Q: The target is a DUF559 domain-containing protein from Enterovirga sp. DB1703, and the binder is a nanobody, numbered sequentially.

Target sequence: MTRHEVKVWNWIREVLVPLGFHFRRQVPIGRYVVDFACLKQRLIVELDGEQHGRDPAIEAADRERDRLLSREGYQVLRFTNQDVDRRKIVVLDTILAALRGEWSARNPASPDVRSPYNRAN

Starting nanobody: QVQLQESGGGLVQPGGSLRLSCIASGRSVDDYAMGWFRQVPGKERTFVSGIHWRNGRSYYVNSVKGRFTISRDRAKNTVYLQMNSLKPEDTAVYYCAAEDPNSDDNYWGQGTQVTVSS

Computed backbone of the complex, before any changes:
């Protein structure tokens, strides 16, 4: 696991697991292996490299991956390494809100944490 | 553009209480996630507590749950950390943080020392 994946895993263990949310790491779903998943809530958490949002080919691949995972019934949250380094509280809160069904990329009250879906939707 | 100033640290006996305050200036932090982190010398800064930027939902690292309470006073642009039942393991420099949920902006205070010793 990368340094940032270790950080996010520790936050999940220290804050979210004691609330009753069970996460797994490196979870095979369809043809993909995702960084973290809470299978009961059908939530996937992915950490992307620093090029996310700057490279159209990477963004296109991410949209295709997210579309396929959404067909499997999963909501996908994506965070950059910079989000992990600079917005730890926002990352934690976004994951918790999604676990509780209170967050959506299409909800205008939801934060802009580089959701895999267009924020304007 | 936001400056954060912590206060309320000090020396306290085990089982005692302290209330940390974090006053924001420069602009409003009403729409920022606010939180507290702490750092022991030689180790990385670790999460303690956070509060949602709108609905006031709070969350805690498990080791402080039930002993610490985060709150905010929006009129004063201030966030608090009430620390009860303090233990020697709580000794650290405590930092206030403000995070913009809609950009990469974040801000930190200078830190305030909390020492729990008998």
């Amino acid at each position: 696991m990368t340094r940032h994946e270790v950080k996010v895993w520790n936050w999940i263990r220290e804050v979210l697991v004691p609330l009753g949310f069970h996460f797994r790491r490196q979870v095979p779903i369809g043809r993909y292996v995702v960084d973290f998943a809470c299978l009961k809530q059908r939530l996937i958490v992915e950490l992307d490299g620093e090029q996310h949002g700057r490279d159209p080919a990477i963004e296109a691949a991410d949209r295709e991956r997210d579309r396929l995972l959404s067909r499997e019934g999963y909501q996908v949250l994506r965070f950059t390494n910079q989000d992990v380094d600079r917005r730890k509280i926002v990352v934690l809160d976004t994951i918790l809100a999604a676990l509780r069904g209170e967050w959506s990329a299409r909800n205008p009250a939801s934060p802009d944490v580089r959701s895999p879906y267009n924020r304007a939707n | 553009q936001v400056q954060l100033q912590e206060s309320g640290g000090g020396l306290v006996q085990p089982g005692g209480s302290l209330r940390l305050s974090c006053i924001a200036s420069g602009r409003s932090v009403d729409d920022y996630a606010m939180g507290w982190f702490r750092q022991v010398p030689g180790k990385e800064r670790t999460f303690v507590s956070g509060i949602h930027w709108r609905n006031g939902r709070s969350y805690y690292v498990n080791s402080v749950k039930g002993r610490f309470t985060i709150s905010r006073d929006r009129a004063k642009n201030t966030v608090y950390l009430q620390m009860n039942s303090l233990k020697p393991e709580d000794t650290a420099v405590y930092y206030c943080a403000a995070e913009d949920p809609n950009s990469d902006d974040n801000y930190w205070g200078q830190g305030t020392q909390v020492t729990v010793s008998s």

A: All structures and changes in binding here come from computation, not measurement.

Q: The first round combines S28T in the nanobody's CDR1 with H52F in CDR2. Ser28 has no steady contact, while His52 rests against the target's Asp93. What happens?

A: The variant underperforms badly in silico, with no reliable pose. A bulky, nonpolar ring may be a poor neighbor for a carboxylate, though the two mutations cannot be separated.

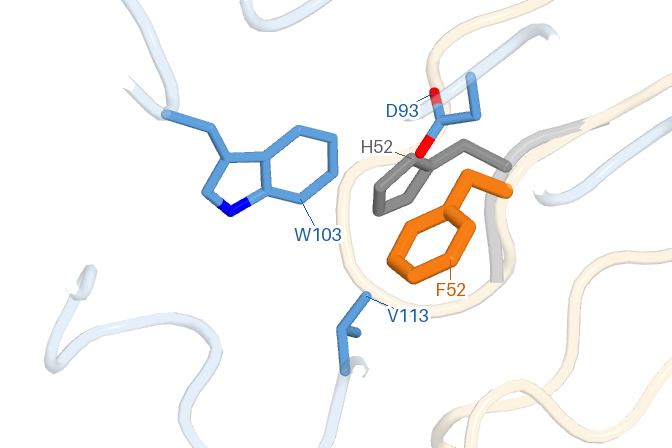
H52F near the target's Asp93, Trp103 and Val113, with the old side chain gray, the new one orange and target residues blue. These views use one predicted model apiece and draw its polar contacts as dashes; the discussion ignores those that don't recur across predictions.

Q: What about R57W and Y59R, both in CDR2? Arg57 touches target Leu96 and forms a salt bridge with Glu102. Tyr59 lies against Ile89, Leu92, Asp93 and Leu96, and hydrogen-bonds to the Ile89 backbone.

A: Predicted affinity falls steeply, and no convincing complex emerges. Tryptophan cannot form the salt bridge, and arginine brings charge to a largely hydrophobic helix face. Either could be responsible.

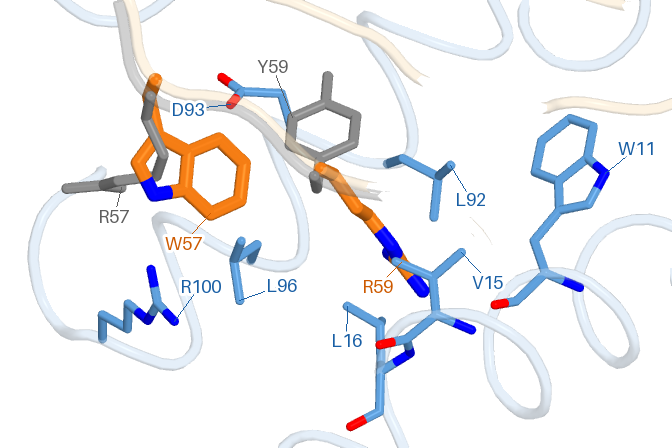
R57W and Y59R, overlaid on the earlier design's pose, near target Leu92, Asp93 and Leu96.

Q: Next come A33M in CDR1 and E99D in CDR3. Ala33 touches target Ile89 and Val90. Glu99 contacts Arg87 and Ile89 and hydrogen-bonds to the backbone of Lys88, Ile89 and Val90.

A: This pair is predicted to bind far worse, and its placement is uncertain. Aspartate keeps the charge but is one carbon shorter, so it may not reach those backbone groups. That is a suspicion, since position 33 changes too.

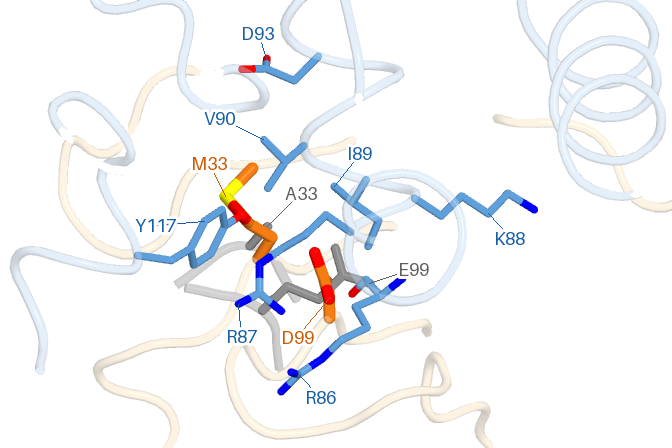
E99D and A33M beside target Arg87, Lys88, Ile89 and Val90.

Q: How do D100E and D104P fare in CDR3? Asp100's backbone hydrogen-bonds to target Arg87. Asp104's backbone bonds to Arg86, and the residue touches Gln82 and sits near the like-charged Asp83.

A: The modelled interface improves, and this becomes the working design. Both backbone bonds survive, and Pro104 still touches Gln82. Losing the close approach to Asp83 may help, as may a stiffer loop, but neither mutation is tested alone.

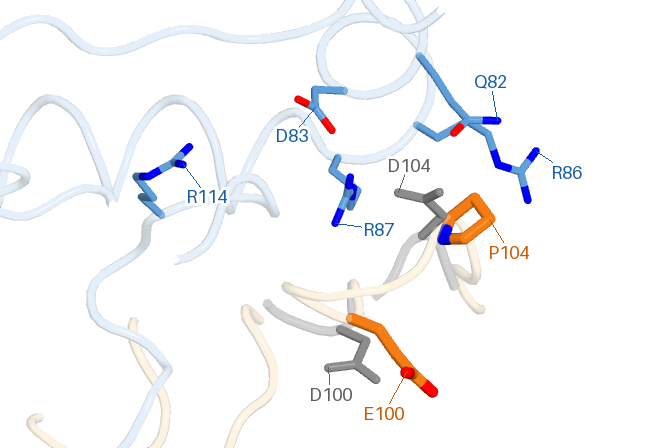
D104P and D100E with target Gln82, Asp83, Arg86 and Arg87.

Q: And Y32T in CDR1 with A97Q at the base of CDR3? Tyr32 only grazes target Tyr117, and Ala97 grazes Ile89.

A: Together they are predicted to diminish binding sharply. Thr32 has no steady contact, while Gln97 hydrogen-bonds to the target's Arg86 backbone. Other contacts shuffle: the nanobody's Tyr59, for instance, trades its bond to the Ile89 backbone for one to Asp93. The larger glutamine may disturb the fit despite its new bond.

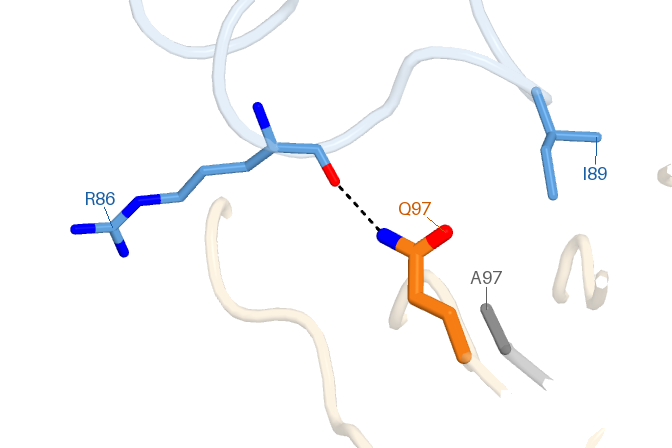
A97Q near target Arg86 and Ile89.

Q: Now E100N and P101I, in CDR3. Both old residues hydrogen-bond to target Arg87 through their backbones, and Pro101 also touches Tyr117.

A: The variant outperforms the working design in silico and replaces it. Both bonds to Arg87 remain, while the nanobody loses contacts with Tyr117 and that between its Ala33 and target Val90. The contacts do not explain the gain.

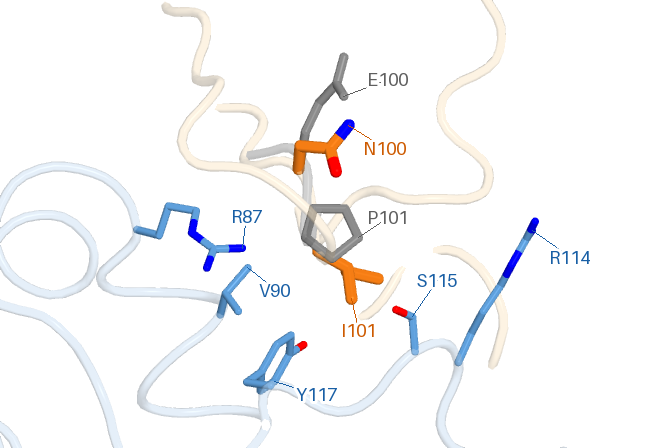
P101I and E100N near target Arg87, Val90 and Tyr117.

Q: What follows from N55T and R57D in CDR2? Asn55 brushes target Asp112. Arg57 now forms salt bridges with Asp93 and Glu102 and touches Ala97.

A: The modelled interface deteriorates severely. Both new residues touch the target's Arg106, Asp57 through a salt bridge, but the original bridges are gone and Asp57 lies near the negative Glu102. Reversing the charge beside two acidic residues is the likely cost.

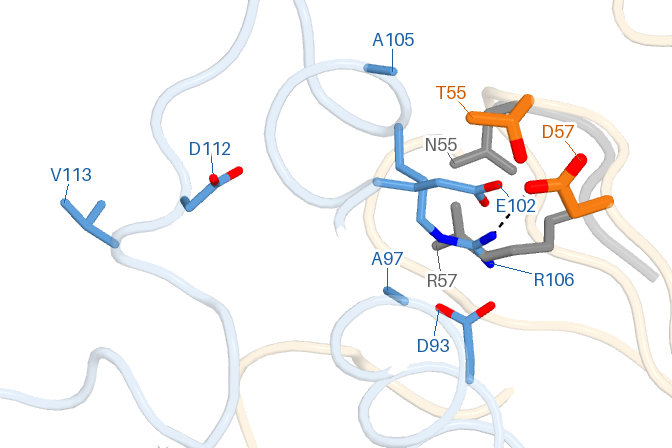
R57D and N55T with target Asp93, Glu102 and Arg106.

Q: Consider I51D in CDR2 and N102Q in CDR3. Ile51 has no steady target contact, and Asn102 just reaches target Arg87.

A: Predicted affinity drops a long way, and the nanobody shifts position. Asp51 skims Ile89, and Gln102 skims Arg87 and Arg114. The nanobody's Tyr59 loses its hold on Ile89, and its Arg57 leaves Ala97. Position 51 usually faces a nanobody's core, so a charge there might distort CDR2.

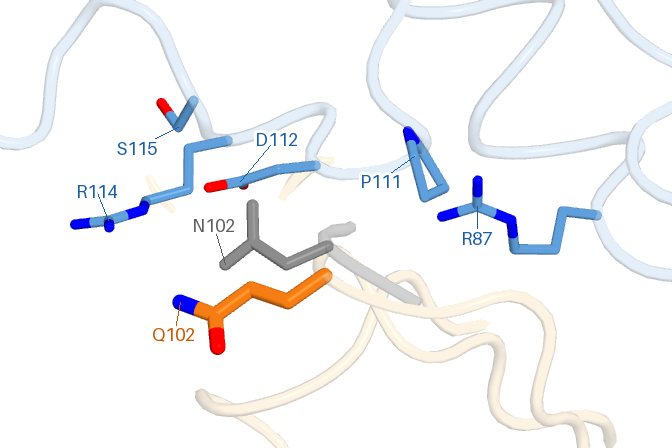
N102Q near target Arg87, Asp112 and Arg114.

Q: Another round pairs A33R with I51L. Ala33 sits against target Ile89, and Ile51 again has no steady partner.

A: It is predicted to bind much worse, with no trustworthy pose. A long, charged arginine probably fits poorly against hydrophobic Ile89, although an internal effect of Leu51 cannot be excluded.

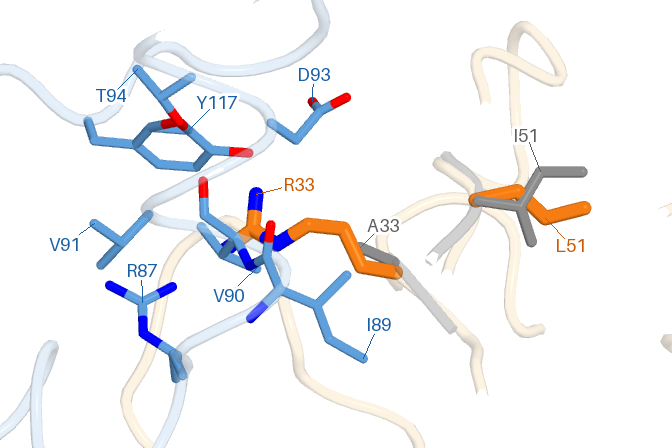
A33R and I51L, superimposed on the earlier design's pose, near target Ile89, Val90 and Asp93.

Q: What of H52N in CDR2 and N106S in CDR3? His52 touches target Asp93. Asn106 lies against Arg86 and hydrogen-bonds to both its side chain and its backbone.

A: Predicted binding is about the same, so the working design stays. Asn52 adds a hydrogen bond to Asp93, while Ser106 keeps only a faint contact with Arg86. The gain and loss may cancel, or both may matter little.

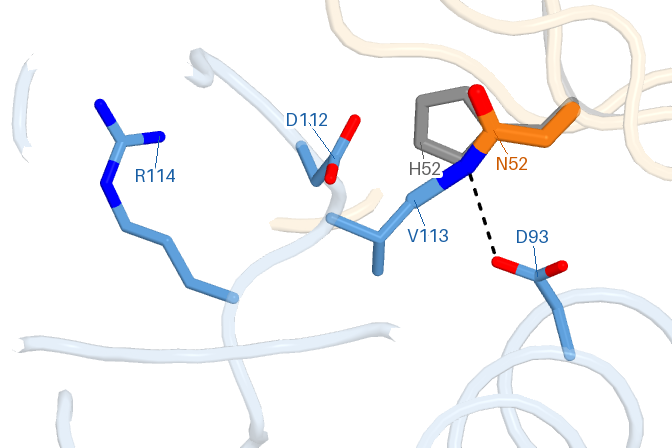
H52N beside target Asp93, Asp112 and Val113.

Q: Then A33I and Y59L. Ala33 touches target Ile89, while Tyr59 contacts Ile89, Asp93 and Leu96 and bonds to the Ile89 backbone.

A: These are predicted to boost binding, and both are carried forward. Ile33 covers Ile89, Val90 and Asp93. Leu59 gives up the hydrogen bond but nestles against Val15, Leu92, Asp93 and Leu96. The nanobody's Phe47 gains contact with Ile89, while its His52 draws away from Asp93. Better hydrophobic packing along the helix plausibly outweighs the lost bond.

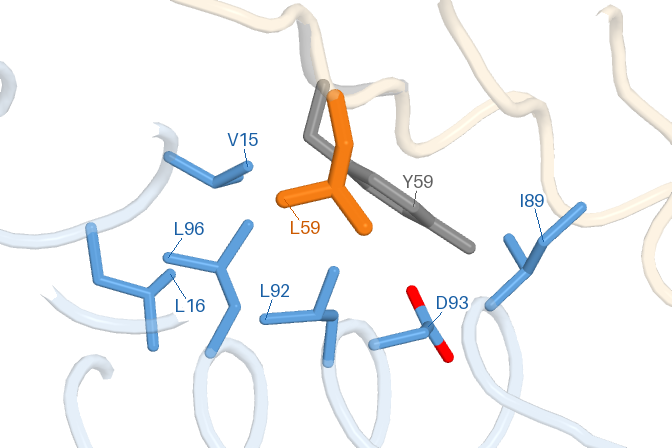
Y59L among target Val15, Leu92, Asp93 and Leu96.

Q: How about M34V in CDR1 and N100R in CDR3? Met34 has only a glancing contact with target Ile89, and Asn100's backbone bonds to Arg87.

A: The variant performs on a par in silico and is not kept. Both contacts persist. Position 100 has made the same bond with acidic, neutral and basic residues, which suggests that its backbone does the work.

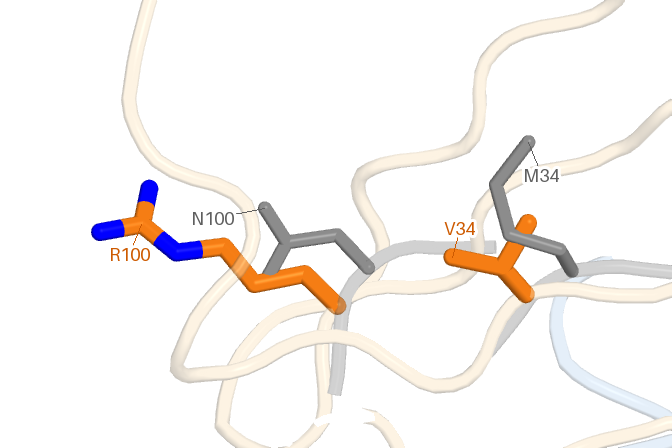
N100R and M34V, with no target residue near enough to be drawn.

Q: Take H52K and P104E. His52 now only skims target Asp93, while Pro104 touches Gln82 and bonds through its backbone to Arg86.

A: Predicted affinity holds level, and the working design is unchanged. Lys52 reaches target Asp112 and hydrogen-bonds to its backbone, and Glu104 keeps proline's contacts. An acid is evidently tolerated at 104, so charge removal alone is a doubtful explanation for the earlier gain with D100E and D104P.

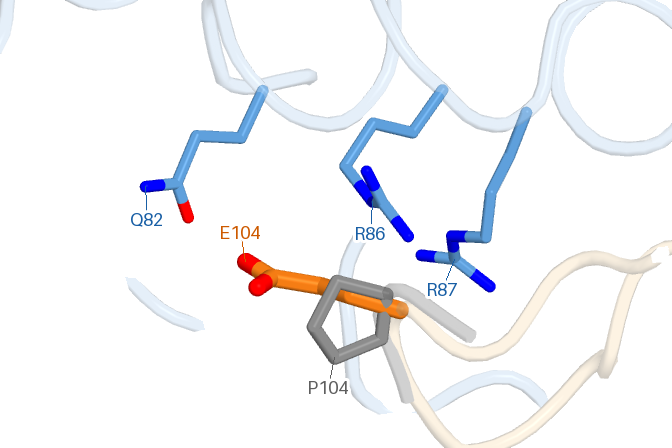
P104E with target Gln82, Arg86 and Arg87.

Q: And I33M with P104N? Ile33 lies against target Ile89, Val90 and Asp93, and Pro104 meets Gln82 and Arg86 as before.

A: The modelled interface is neither better nor worse, so neither is adopted. Met33 covers the same residues, and Asn104 adds hydrogen bonds to Gln82 and Arg87 with no evident benefit. Methionine's fit here points toward E99D as the problem in the third round, although the surrounding sequence has since changed.

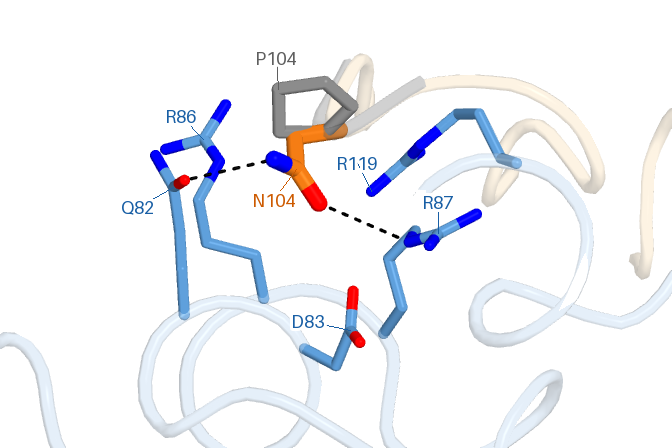
P104N near target Gln82, Arg86 and Arg87.

Q: What do L59F and I101G do? Leu59 contacts target Val15, Leu92, Asp93 and Leu96, and Ile101's backbone bonds to Arg87.

A: They underperform in silico and are set aside. Phe59 keeps leucine's partners and adds Ile89, and Gly101 keeps the backbone bond, but the nanobody's Pro104 loses contact with Gln82. Glycine may loosen CDR3, or the ring may fit less comfortably than leucine despite touching more.

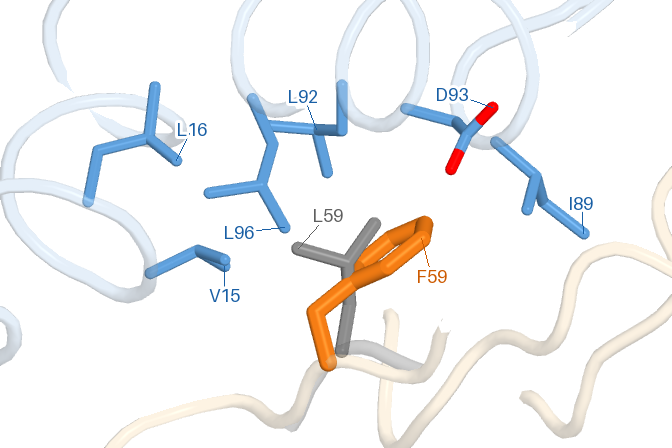
L59F among target Val15, Ile89, Leu92, Asp93 and Leu96.

Q: Now N55G and P104I. Asn55 has no steady contact, and Pro104 still touches target Gln82 and bonds to Arg86.

A: Binding is predicted to stay much as it is, and the working design stands. Gly55 has no steady partner either, while Ile104 keeps proline's contacts and also leans on Arg86. Very different residues preserve the backbone bond at 104, which probably explains this position's tolerance.

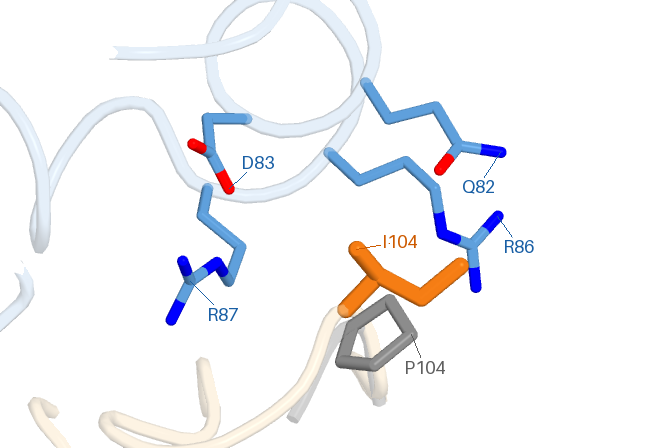
P104I beside target Gln82, Arg86 and Arg87.

Q: What about G35S in CDR1 and L59T? Gly35 lightly touches target Ile89, and Leu59 sits against Val15, Leu92, Asp93 and Leu96.

A: Predicted affinity falls drastically, leaving no dependable pose. Threonine is shorter and more polar than leucine and may leave the hydrophobic patch poorly covered. Serine could also crowd Ile89, where glycine leaves room.

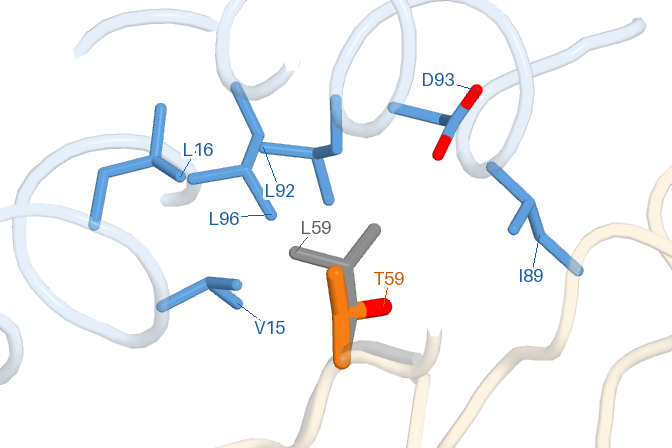
L59T, placed on the earlier design's pose, near target Val15, Leu92, Asp93 and Leu96.

Q: Which design comes out best overall?

A: The working design carrying A33I, Y59L, D100N, P101I and D104P. It is predicted to bind far better than the starting nanobody, with a confidently modelled interface.

Final nanobody: QVQLQESGGGLVQPGGSLRLSCIASGRSVDDYIMGWFRQVPGKERTFVSGIHWRNGRSLYVNSVKGRFTISRDRAKNTVYLQMNSLKPEDTAVYYCAAENINSPDNYWGQGTQVTVSS

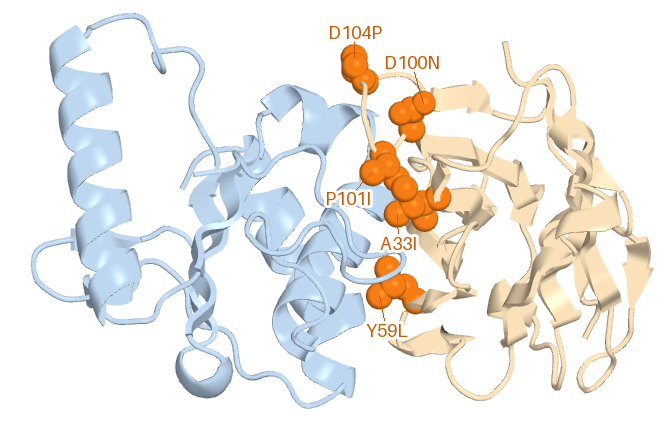
The whole final complex, with the target pale blue, the nanobody pale orange and side chains that differ from the start as orange spheres.

Q: So what does this target want from a binder?

A: The predictions favor hydrophobic cover for the target's Val15, Ile89, Val90, Leu92 and Leu96. The nanobody supplies it with isoleucine or methionine at 33, leucine at 59, and framework residues Phe37 and Phe47. Around that patch, they favor keeping Arg57 for the target's Asp93 and Glu102, and Glu99 for the backbone of target residues 88 to 90.

The nanobody's positions 100, 101, 103 and 104 hold target Arg86 and Arg87 through backbone bonds, with considerable side-chain freedom at 100 and 104. Its Asn106 also bonds to Arg86, and its Asn62 and Lys65 bond to the backbone at target Glu14 and Pro18.

Because mutations come in pairs, individual blame is inferred. Still, the predictions argue against arginine at nanobody position 33, arginine or threonine at 59, losing the positive charge at 57, shortening Glu99, aspartate at 51, phenylalanine at 52, and enlarging Gly35 or Ala97. Extra hydrogen bonds at the edge bring no clear predicted gain.